# Varying an antibody Fv against a HicB family antitoxin

The target is a HicB family antitoxin of a type II toxin-antitoxin system from Pseudomonadota.

Target sequence: MMFDYPVTLTPDDGTVLVTFADVPEAITFGADEEEALLNAIDALETGLSFYIDARKPLPAASEPAAG

Starting Fv, numbered sequentially along each chain: VH: QVQLVQSGAEVKKPGASVKVSCKASGYTFTRYLLSWVRQAPGQGLEWMGWISLDRGYTSYNQKLQGRVTMTTDTSTSTAYMELRSLRSDDTAVYYCARAERHLPDTLYYWGQGTLVTVSS VL: DIVMTQSPDSLAVSLGERATINCKSSQSYIDTGGIELLVTWYQQKPGQPPKLLIYWTDMRASGVPDRFSGSGSGTDFTLTISSLQAEDVAVYYCQSWYGRRATFGQGTKLEIK

Folding the sequences together gives this model.
Amino acid sequence: MMFDYPVTLTPDDGTVLVTFADVPEAITFGADEEEALLNAIDALETGLSFYIDARKPLPAASEPAAG
Amino acid sequence: QVQLVQSGAEVKKPGASVKVSCKASGYTFTRYLLSWVRQAPGQGLEWMGWISLDRGYTSYNQKLQGRVTMTTDTSTSTAYMELRSLRSDDTAVYYCARAERHLPDTLYYWGQGTLVTVSS
Amino acid sequence: DIVMTQSPDSLAVSLGERATINCKSSQSYIDTGGIELLVTWYQQKPGQPPKLLIYWTDMRASGVPDRFSGSGSGTDFTLTISSLQAEDVAVYYCQSWYGRRATFGQGTKLEIK
Repeated sequence: MMFDYPVTLTPDDGTVLVTFADVPEAITFGADEEEALLNAIDALETGLSFYIDARKPLPAASEPAAG
Repeated sequence: QVQLVQSGAEVKKPGASVKVSCKASGYTFTRYLLSWVRQAPGQGLEWMGWISLDRGYTSYNQKLQGRVTMTTDTSTSTAYMELRSLRSDDTAVYYCARAERHLPDTLYYWGQGTLVTVSS
Repeated sequence: DIVMTQSPDSLAVSLGERATINCKSSQSYIDTGGIELLVTWYQQKPGQPPKLLIYWTDMRASGVPDRFSGSGSGTDFTLTISSLQAEDVAVYYCQSWYGRRATFGQGTKLEIK
């Protein structure tokens, strides 16, 4: 299944913070935007797996923010 | 089975440094994030910082910034927390705790704690 | 950084009765992207490390009895023990993650009345 959740990348303290408005449980980092996006995929899969393991519905996806 | 085993108790004088180790077993070391949390006698929990075990990214409590360094040694599956310029109010039990790399607030497994006593 | 304030600092509850512990944050958002605040609850018994009870505000950790539940949103969060058992005597901590950092509440001591 394809995951289509908006992601926010925020430069912070020499790294790039990754957050998801619809999956606030998932937080990760990368050294730059490219690494941050790769980590974002793994972070989202990990976060959603906990919903599946708890037998909870997946969070609804919002529309992407500007950009 | 997942285990986090910490180094033994230490007694230090003010101005010294301490380095506490946390050795992991029973899981793949690099997939996780390790937090350090301390607790002064009779007091609550204080988050000190975390380190990502894959790349060594860190984030520290602002109150401790400049005095704390967290490192890892992946060949031995061991994390370290070093606190410098010790003061008497650094007397505490120091815990390591593990979370999923990308789910940092889910501290499922904790070390047994390491008492550090700072006395003149 | 965010401040997490628990109330009460201590409480005594009779066996089998409901215990309620509150946690209030100084902010309702993570500054980056408007991320909703989530609260984690830990139980700590004397001489032991903390134990994860509730994560993501309302998810029970594995092995945690059904009498424990979490709820809340915005700035106000609650841990509820629906029917207190003797083994529930402990100090309870809330924690929240804010940006790259975490903050614990000051703790709430729960005793048998």

All structures and outcomes here are computed rather than measured, with each change judged by its predicted effect on the interface.

## 1. VH 106 and VL 38

Isoleucine in place of VH Thr106, with phenylalanine in place of VL Leu38, is expected to help, and this variant becomes the incumbent. The threonine in CDR-H3 has no steady contact, whereas isoleucine lies against the target's helical Phe50. In CDR-L1, phenylalanine keeps leucine's contacts with target Pro24 and Glu25 and also reaches Ile27. Both changes plausibly cover more nonpolar surface, though their shares cannot be separated.

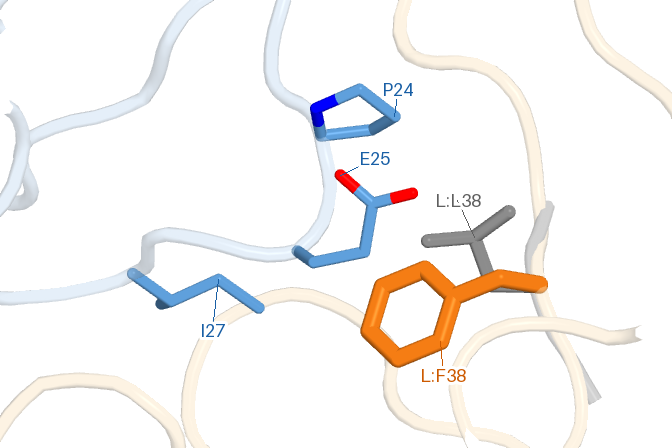
Phenylalanine in place of VL Leu38 near target Pro24, Glu25 and Ile27, with the old side chain gray, the new one orange and target residues blue. Dashes in these pictures mark polar contacts in a single prediction; the discussion ignores those that don't recur across predictions.

## 2. VH 31 and 106, VL 35 and 55

This variant puts alanine in place of VH Arg31, phenylalanine in place of VH Ile106, valine in place of VL Ile35 and phenylalanine in place of VL Tyr55. It is expected to hurt. Alanine gives up a salt bridge to target Asp42, a possible cause. Both new phenylalanines still meet target Phe50, and valine extends from Pro24 to Thr19, Phe20 and Ala21, so wider contact does not guarantee a better design.

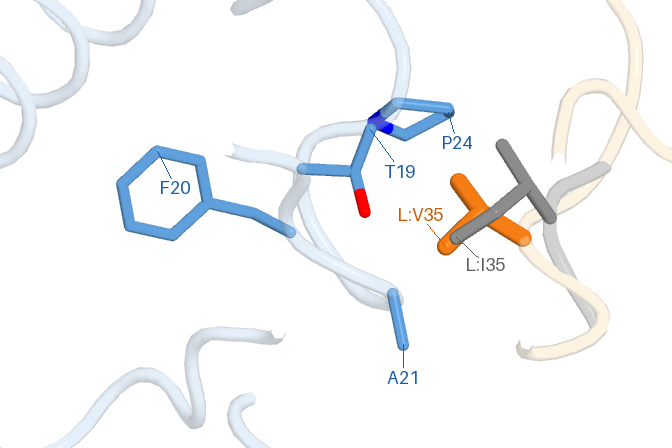
Valine in place of VL Ile35, with target Thr19, Phe20, Ala21 and Pro24.

## 3. VH 103 and VL 100

With proline in place of VH Leu103 and threonine in place of VL Arg100, the prediction is far worse. No reliable bound arrangement emerges. In the incumbent, the leucine rests on target Ala26, Thr46 and Phe50, while the arginine pairs with Asp12 and hydrogen-bonds to Thr15. Proline constrains the loop backbone and threonine is short and uncharged, so either could remove an anchor.

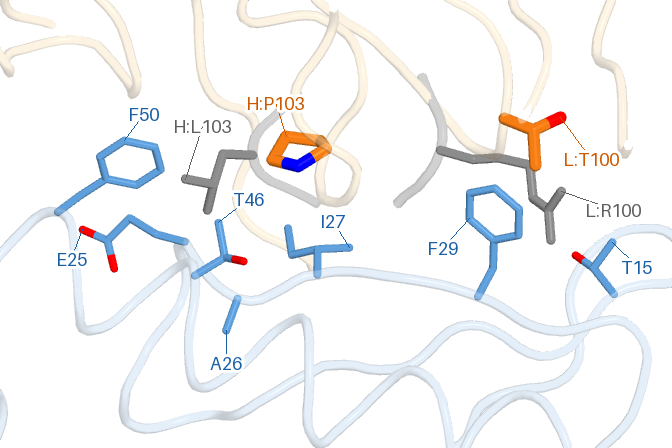
Proline in place of VH Leu103 and threonine in place of VL Arg100, with target Thr15, Glu25, Ala26, Ile27, Phe29, Thr46 and Phe50.

## 4. VH 50, VL 36, 56 and 59

Methionine in place of VH Trp50, valine in place of VL Glu36, arginine in place of VL Trp56 and tryptophan in place of VL Met59 are together expected to hurt. Methionine loses target Phe29. Arginine gains a salt bridge to target Glu25 and a hydrogen bond to Tyr51, but leaves Gly47 and Phe50. Valine settles on target Pro24 and the new tryptophan spreads to Phe50 and Ala54, while the bridge from VL Asp58 to target Lys56 disappears. The gains apparently cannot replace the original aromatic packing and that bridge.

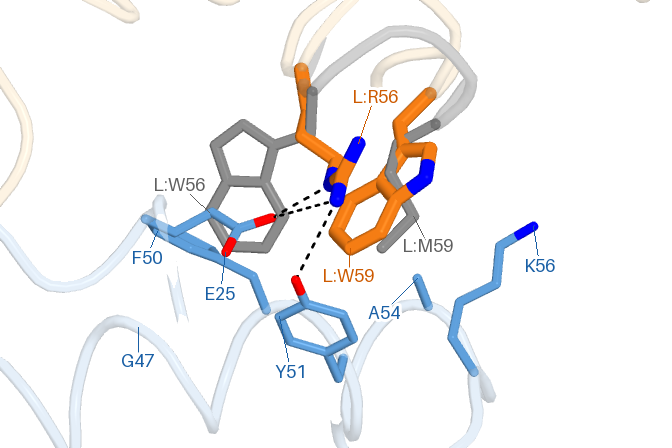
Arginine in place of VL Trp56 and tryptophan in place of VL Met59, with target Glu25, Gly47, Phe50, Tyr51, Ala54 and Lys56.

## 5. VL 99

Leucine in place of VL Gly99 is expected to make little difference, so the incumbent stays. Glycine in CDR-L3 only grazes target Leu17 and Ile27, while leucine packs against Leu17. There is apparently room for a side chain, but little reward for this contact alone.

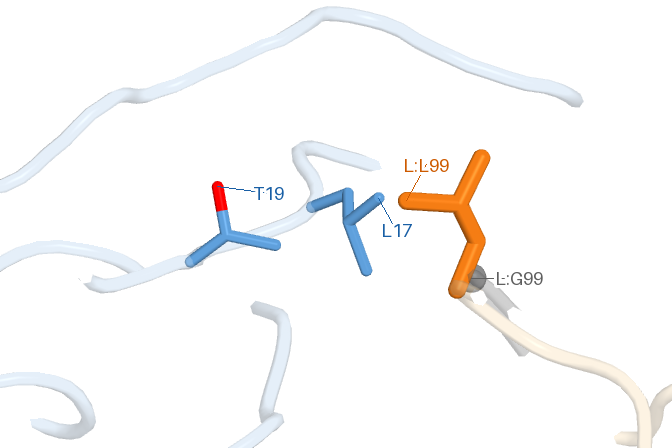
Leucine in place of VL Gly99, with target Leu17 and Thr19.

## 6. VH 57 and 103, VL 55 and 97

Here aspartate stands in place of VH Tyr57, glycine in place of VH Leu103, phenylalanine in place of VL Tyr55 and leucine in place of VL Trp97. The set is expected to hurt badly, and the model cannot place the Fv with confidence. Aspartate would put negative charge where tyrosine hydrogen-bonds to target Glu35, and glycine would strip away the side chain covering Ala26, Thr46 and Phe50. The VL changes also alter groups touching target Phe50 and Ile27, so blame cannot be assigned.

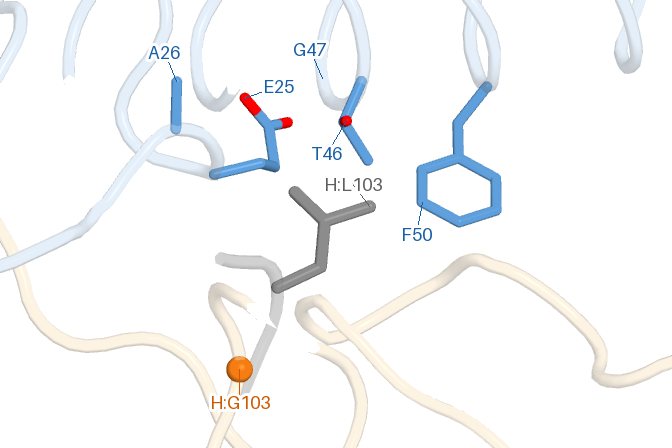
Glycine in place of VH Leu103, with target Glu25, Ala26, Thr46, Gly47 and Phe50.

## 7. VH 102

Glutamine in place of VH His102 is expected to hurt. Histidine hydrogen-bonds to target Thr28 and Asp42, and its backbone bonds to that of Ile27. Glutamine still touches Asn39, Asp42 and Ala43 but retains only a backbone hydrogen bond to Thr28, and VH Pro104 slips off target Ile27. The ring seems to fit between strand and helix better than a flexible amide, even though VH Arg101 gains a salt bridge to target Glu45.

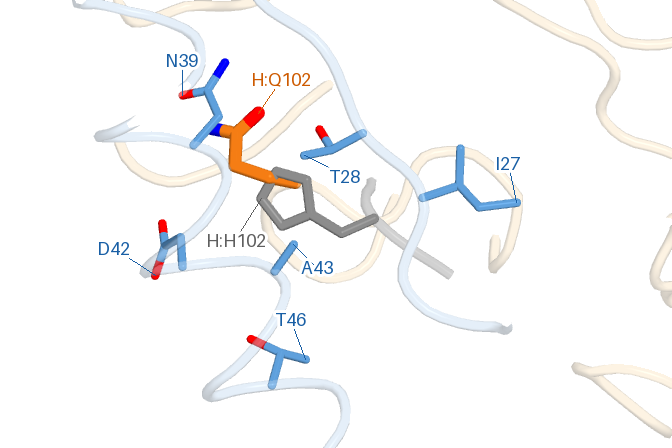
Glutamine in place of VH His102, with target Ile27, Thr28, Asn39, Asp42, Ala43 and Thr46.

## 8. VL 34 and 38

The prediction worsens with asparagine in place of VL Gly34 and leucine in place of VL Phe38. Neither residue at VL 34 makes a lasting contact. Restoring leucine loses target Ile27, while VL Trp56 leaves target Gly47 and VL Met59 leaves target Tyr51, reversing gains from the first variant. This suggests that phenylalanine helps seat VL, although losing glycine's flexibility may also matter.

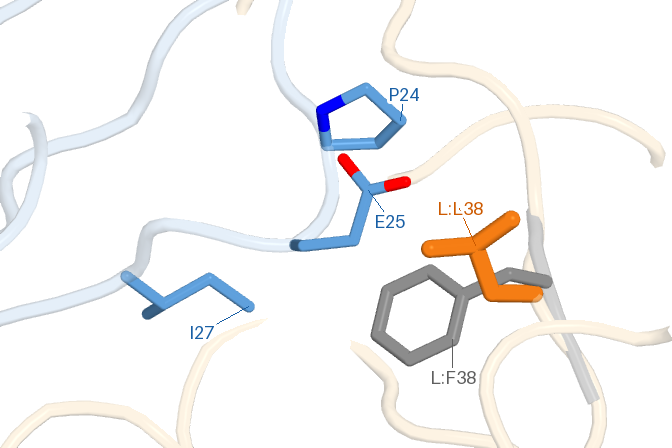
Leucine in place of VL Phe38, with target Pro24, Glu25 and Ile27.

## 9. VH 31, 102 and 104, VL 55

Asparagine in place of VH Arg31, leucine in place of VH His102, valine in place of VH Pro104 and lysine in place of VL Tyr55 are expected to hurt severely. The complex has no dependable predicted arrangement. Leucine cannot supply histidine's side-chain hydrogen bonds, asparagine cannot form the salt bridge to target Asp42, and valine may loosen the loop at target Ile27. Lysine brings charge where tyrosine meets target Phe50. Any of these could contribute.

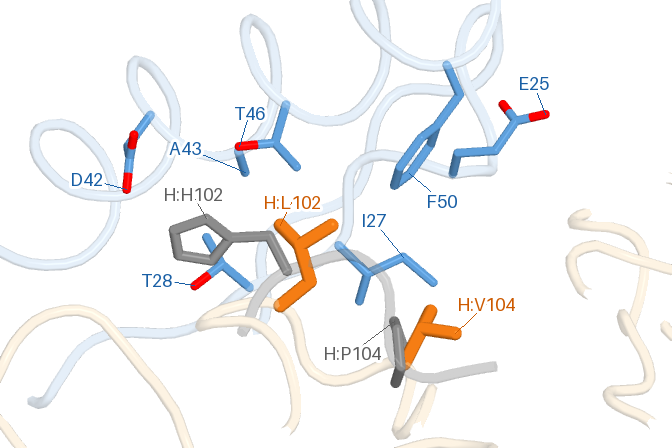
Leucine in place of VH His102 and valine in place of VH Pro104, with target Glu25, Ile27, Thr28, Asp42, Ala43, Thr46 and Phe50.

## 10. VH 101 and 104, VL 59 and 99

This variant has lysine in place of VH Arg101, phenylalanine in place of VH Pro104, leucine in place of VL Met59 and serine in place of VL Gly99, and it is expected to hurt. Lysine loses arginine's faint contacts, and phenylalanine meets target Phe29 instead of Ile27. Leucine leaves target Tyr51 and only brushes Lys56, while serine gains a hydrogen bond to Asp12. VH Glu100, His102 and Leu103 all shed contacts too, suggesting a displaced CDR-H3.

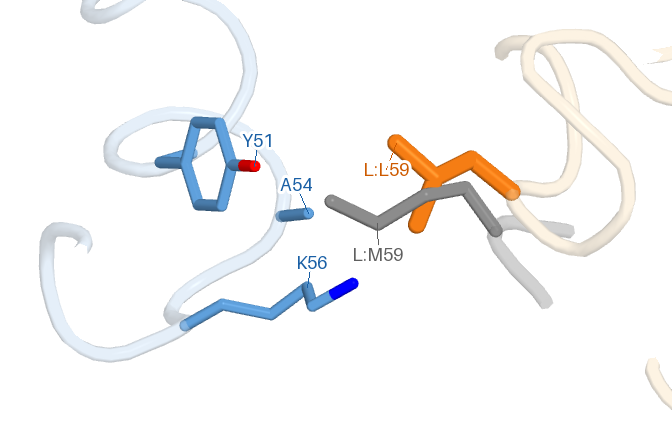
Leucine in place of VL Met59, with target Tyr51, Ala54 and Lys56.

## 11. VL 35 and 56

A large setback is predicted for glutamate in place of VL Ile35 with tyrosine in place of VL Trp56. No trustworthy complex results. Glutamate replaces a nonpolar contact on target Pro24 with a charge that nearby Glu25 might repel. Tyrosine may be too small to span target Glu25, Gly47, Phe50 and Tyr51 as tryptophan does.

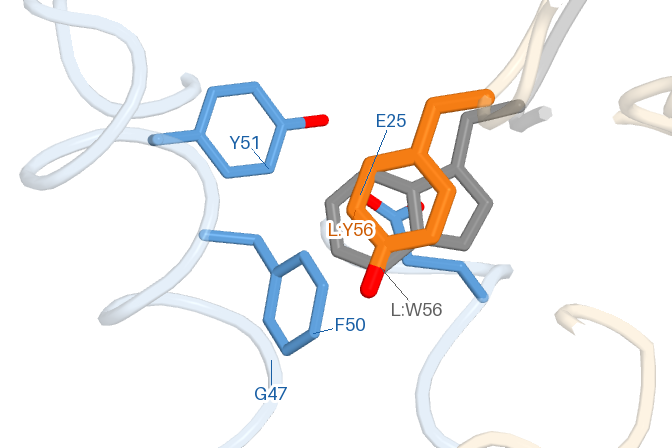
Tyrosine in place of VL Trp56, with target Glu25, Gly47, Phe50 and Tyr51.

## 12. VH 102 and VL 97

Glutamine in place of VH His102, now with phenylalanine in place of VL Trp97, is expected to hurt. Glutamine merely touches target Asp42, without histidine's hydrogen bonds. Phenylalanine loses target Ile27, and VL Arg100 loses its salt bridge to target Asp12. Since glutamine is unfavorable alone, this says little about the phenylalanine.

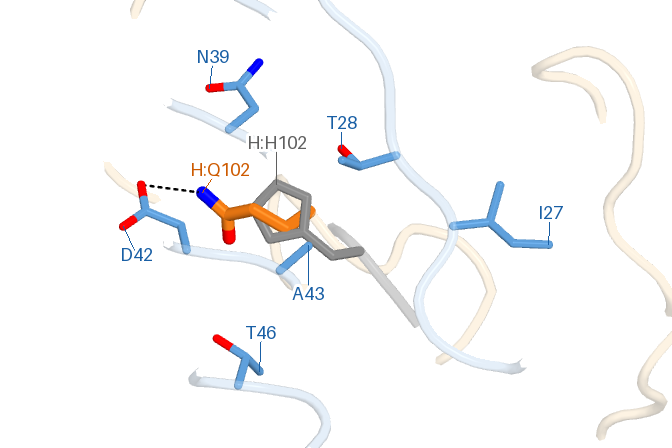
Glutamine in place of VH His102, with target Ile27, Thr28, Asn39, Asp42, Ala43 and Thr46.

## 13. VH 100, VL 97, 99 and 100

Leucine in place of VH Glu100, phenylalanine in place of VL Trp97, leucine in place of VL Gly99 and lysine in place of VL Arg100 are together expected to help, giving a new incumbent. The VH leucine keeps the contact with target Phe50 and plausibly suits that ring better than a carboxylate does. In CDR-L3, phenylalanine holds target Ile27, leucine meets Leu17, and lysine preserves the salt bridge to Asp12. The gain comes despite VH Arg31 losing its bridge to target Asp42, and no single change can claim it.

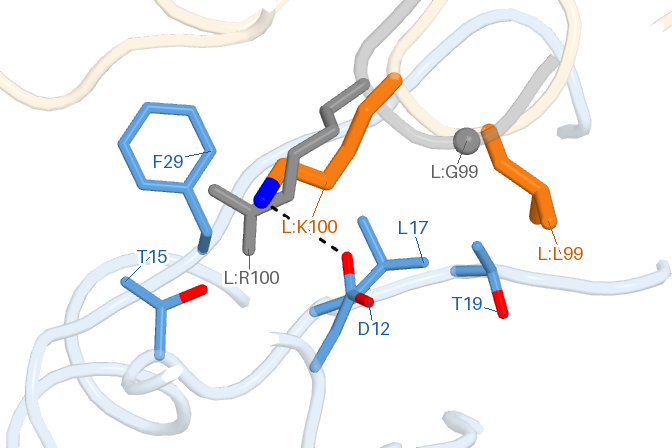
Lysine in place of VL Arg100 and leucine in place of VL Gly99, with target Asp12, Thr15, Leu17, Thr19 and Phe29.

## 14. VH 33 and VL 35

Phenylalanine in place of VH Leu33, with leucine in place of VL Ile35, is expected to help, and both are carried forward. The CDR-H1 ring reaches target Phe29, where the old leucine has no stable contact. VL 35 trades a light touch on target Pro24 for one on Thr19. VH Arg55 gains a salt bridge to target Asp32, and VH Tyr57 gains Gly30 and the Phe29 backbone, while VH His102 loses its bonds to target Ile27 and Thr28. The benefit may come from this broader reseating.

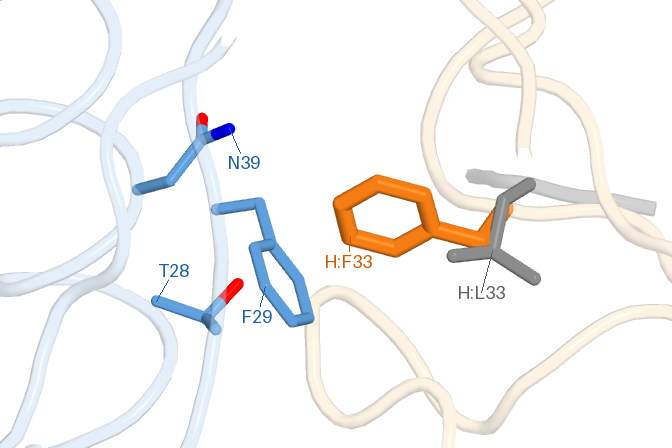
Phenylalanine in place of VH Leu33, with target Thr28, Phe29 and Asn39 and the old binder laid onto the new pose.

## 15. VH 101 and VL 38

Tyrosine in place of VH Arg101 and tryptophan in place of VL Phe38 are expected to hurt greatly. The model finds no convincing way to dock the variant. In the incumbent, arginine forms a salt bridge with target Asp42 and a hydrogen bond with Thr46, and tyrosine cannot supply that charge. Tryptophan may also crowd target Pro24 and Glu25.

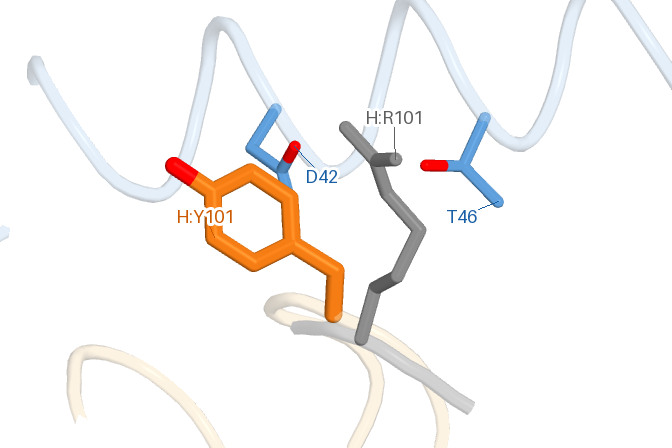
Tyrosine in place of VH Arg101, with target Asp42 and Thr46 and the variant laid onto the earlier design's pose.

## 16. VH 54

Serine in place of VH Asp54 is expected to help and joins the incumbent. The aspartate in CDR-H2 sits close to target Glu35, another negative charge, whereas serine hydrogen-bonds to it. This lone change earns the credit, most likely by turning repulsion into attraction. VL Leu35 also settles against target Thr19.

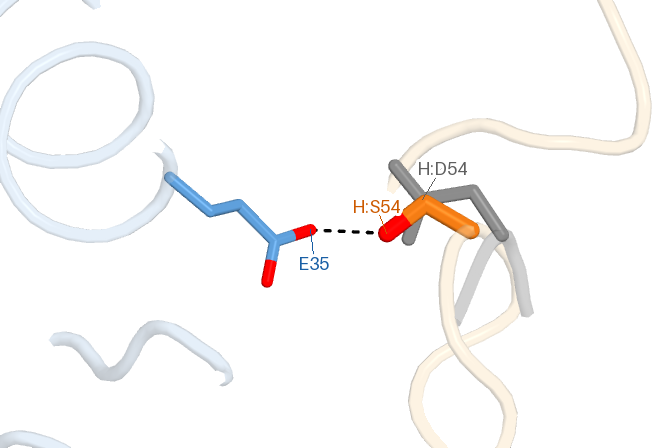
Serine in place of VH Asp54, with target Glu35.

## 17. VH 33 and 55, VL 97 and 100

With methionine in place of VH Phe33, lysine in place of VH Arg55, aspartate in place of VL Phe97 and phenylalanine in place of VL Lys100, the prediction falls sharply. Methionine touches target Phe29, and lysine keeps the bridge to Asp32 but leaves Glu35. Aspartate abandons target Phe29. The new phenylalanine reaches target Leu17, Ile27, Thr28 and Phe29, at the cost of lysine's bonds to Asp12, Asp13 and Thr15. VH Tyr57 also loses its hydrogen bonds. The added packing seems a poor exchange for these polar anchors.

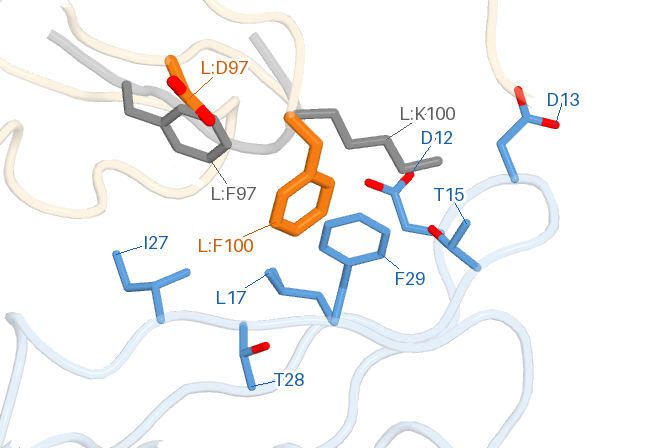
Phenylalanine in place of VL Lys100 and aspartate in place of VL Phe97, with target Asp12, Asp13, Thr15, Leu17, Ile27, Thr28 and Phe29.

## 18. VH 31 and VL 38

Tryptophan in place of VH Arg31, with tyrosine in place of VL Phe38, is expected to hurt. Neither residue at VH 31 holds the target steadily, and tyrosine keeps the same partners, target Pro24 and Glu25. VH Arg101 loses its hydrogen bond to target Thr46 and VL Leu35 leaves target Thr19, but the direct contacts do not explain the decline.

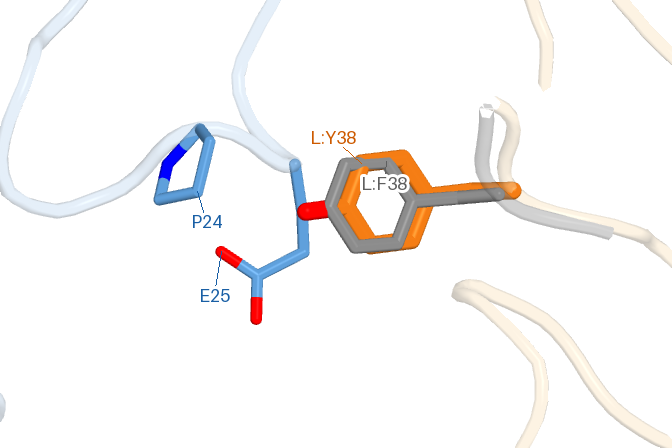
Tyrosine in place of VL Phe38, with target Pro24 and Glu25.

## What the predictions favor

The best design is variant 16, which combines the changes from variants 1, 13, 14 and 16. It is predicted to be far better than the start, with a confidently modelled interface.

Final sequence: VH: QVQLVQSGAEVKKPGASVKVSCKASGYTFTRYFLSWVRQAPGQGLEWMGWISLSRGYTSYNQKLQGRVTMTTDTSTSTAYMELRSLRSDDTAVYYCARALRHLPDILYYWGQGTLVTVSS VL: DIVMTQSPDSLAVSLGERATINCKSSQSYIDTGGLELFVTWYQQKPGQPPKLLIYWTDMRASGVPDRFSGSGSGTDFTLTISSLQAEDVAVYYCQSFYLKRATFGQGTKLEIK

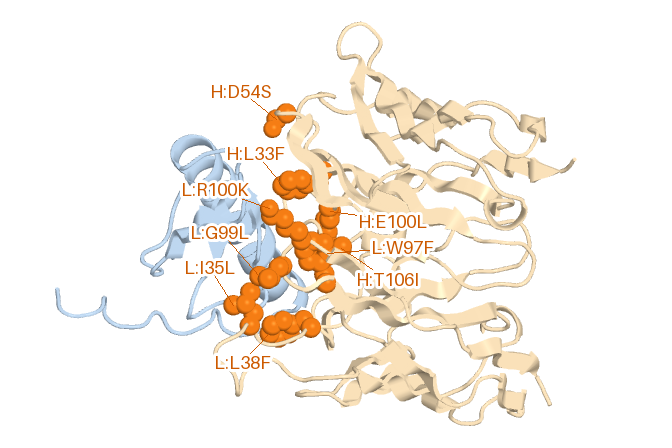
The final complex, with the target pale blue, the binder pale orange and side chains that differ from the start as orange spheres.

The predictions favor nonpolar cover on the target's exposed rings. Target Phe50 is met by VH Leu100, Leu103 and Ile106 and VL Tyr55 and Trp56, with that tryptophan also spanning the Glu25 loop and Tyr51. Target Phe29 takes VH Trp50, VH Pro104 and VL Phe97. At target Pro24 and Glu25, variants with VL Phe38 fare better than those with leucine, tyrosine or tryptophan, though other changes always accompany them.

The target's acidic groups call for positive charges and hydrogen-bond donors: VL Lys100 at Asp12, VH Arg55 at Asp32, VH Ser54 and Tyr57 at Glu35, and VH Arg101 and His102 at Asp42. VL Asp58 answers target Lys56. Single changes give the firmest evidence, favoring serine over aspartate at VH 54 and histidine over glutamine at VH 102.

The predictions argue against negative charge beside target Glu35. Less certainly, since the changes come in groups, they discourage shrinking VH Leu103, replacing VL Trp56, or giving up the positive charge at VL 100 for extra packing.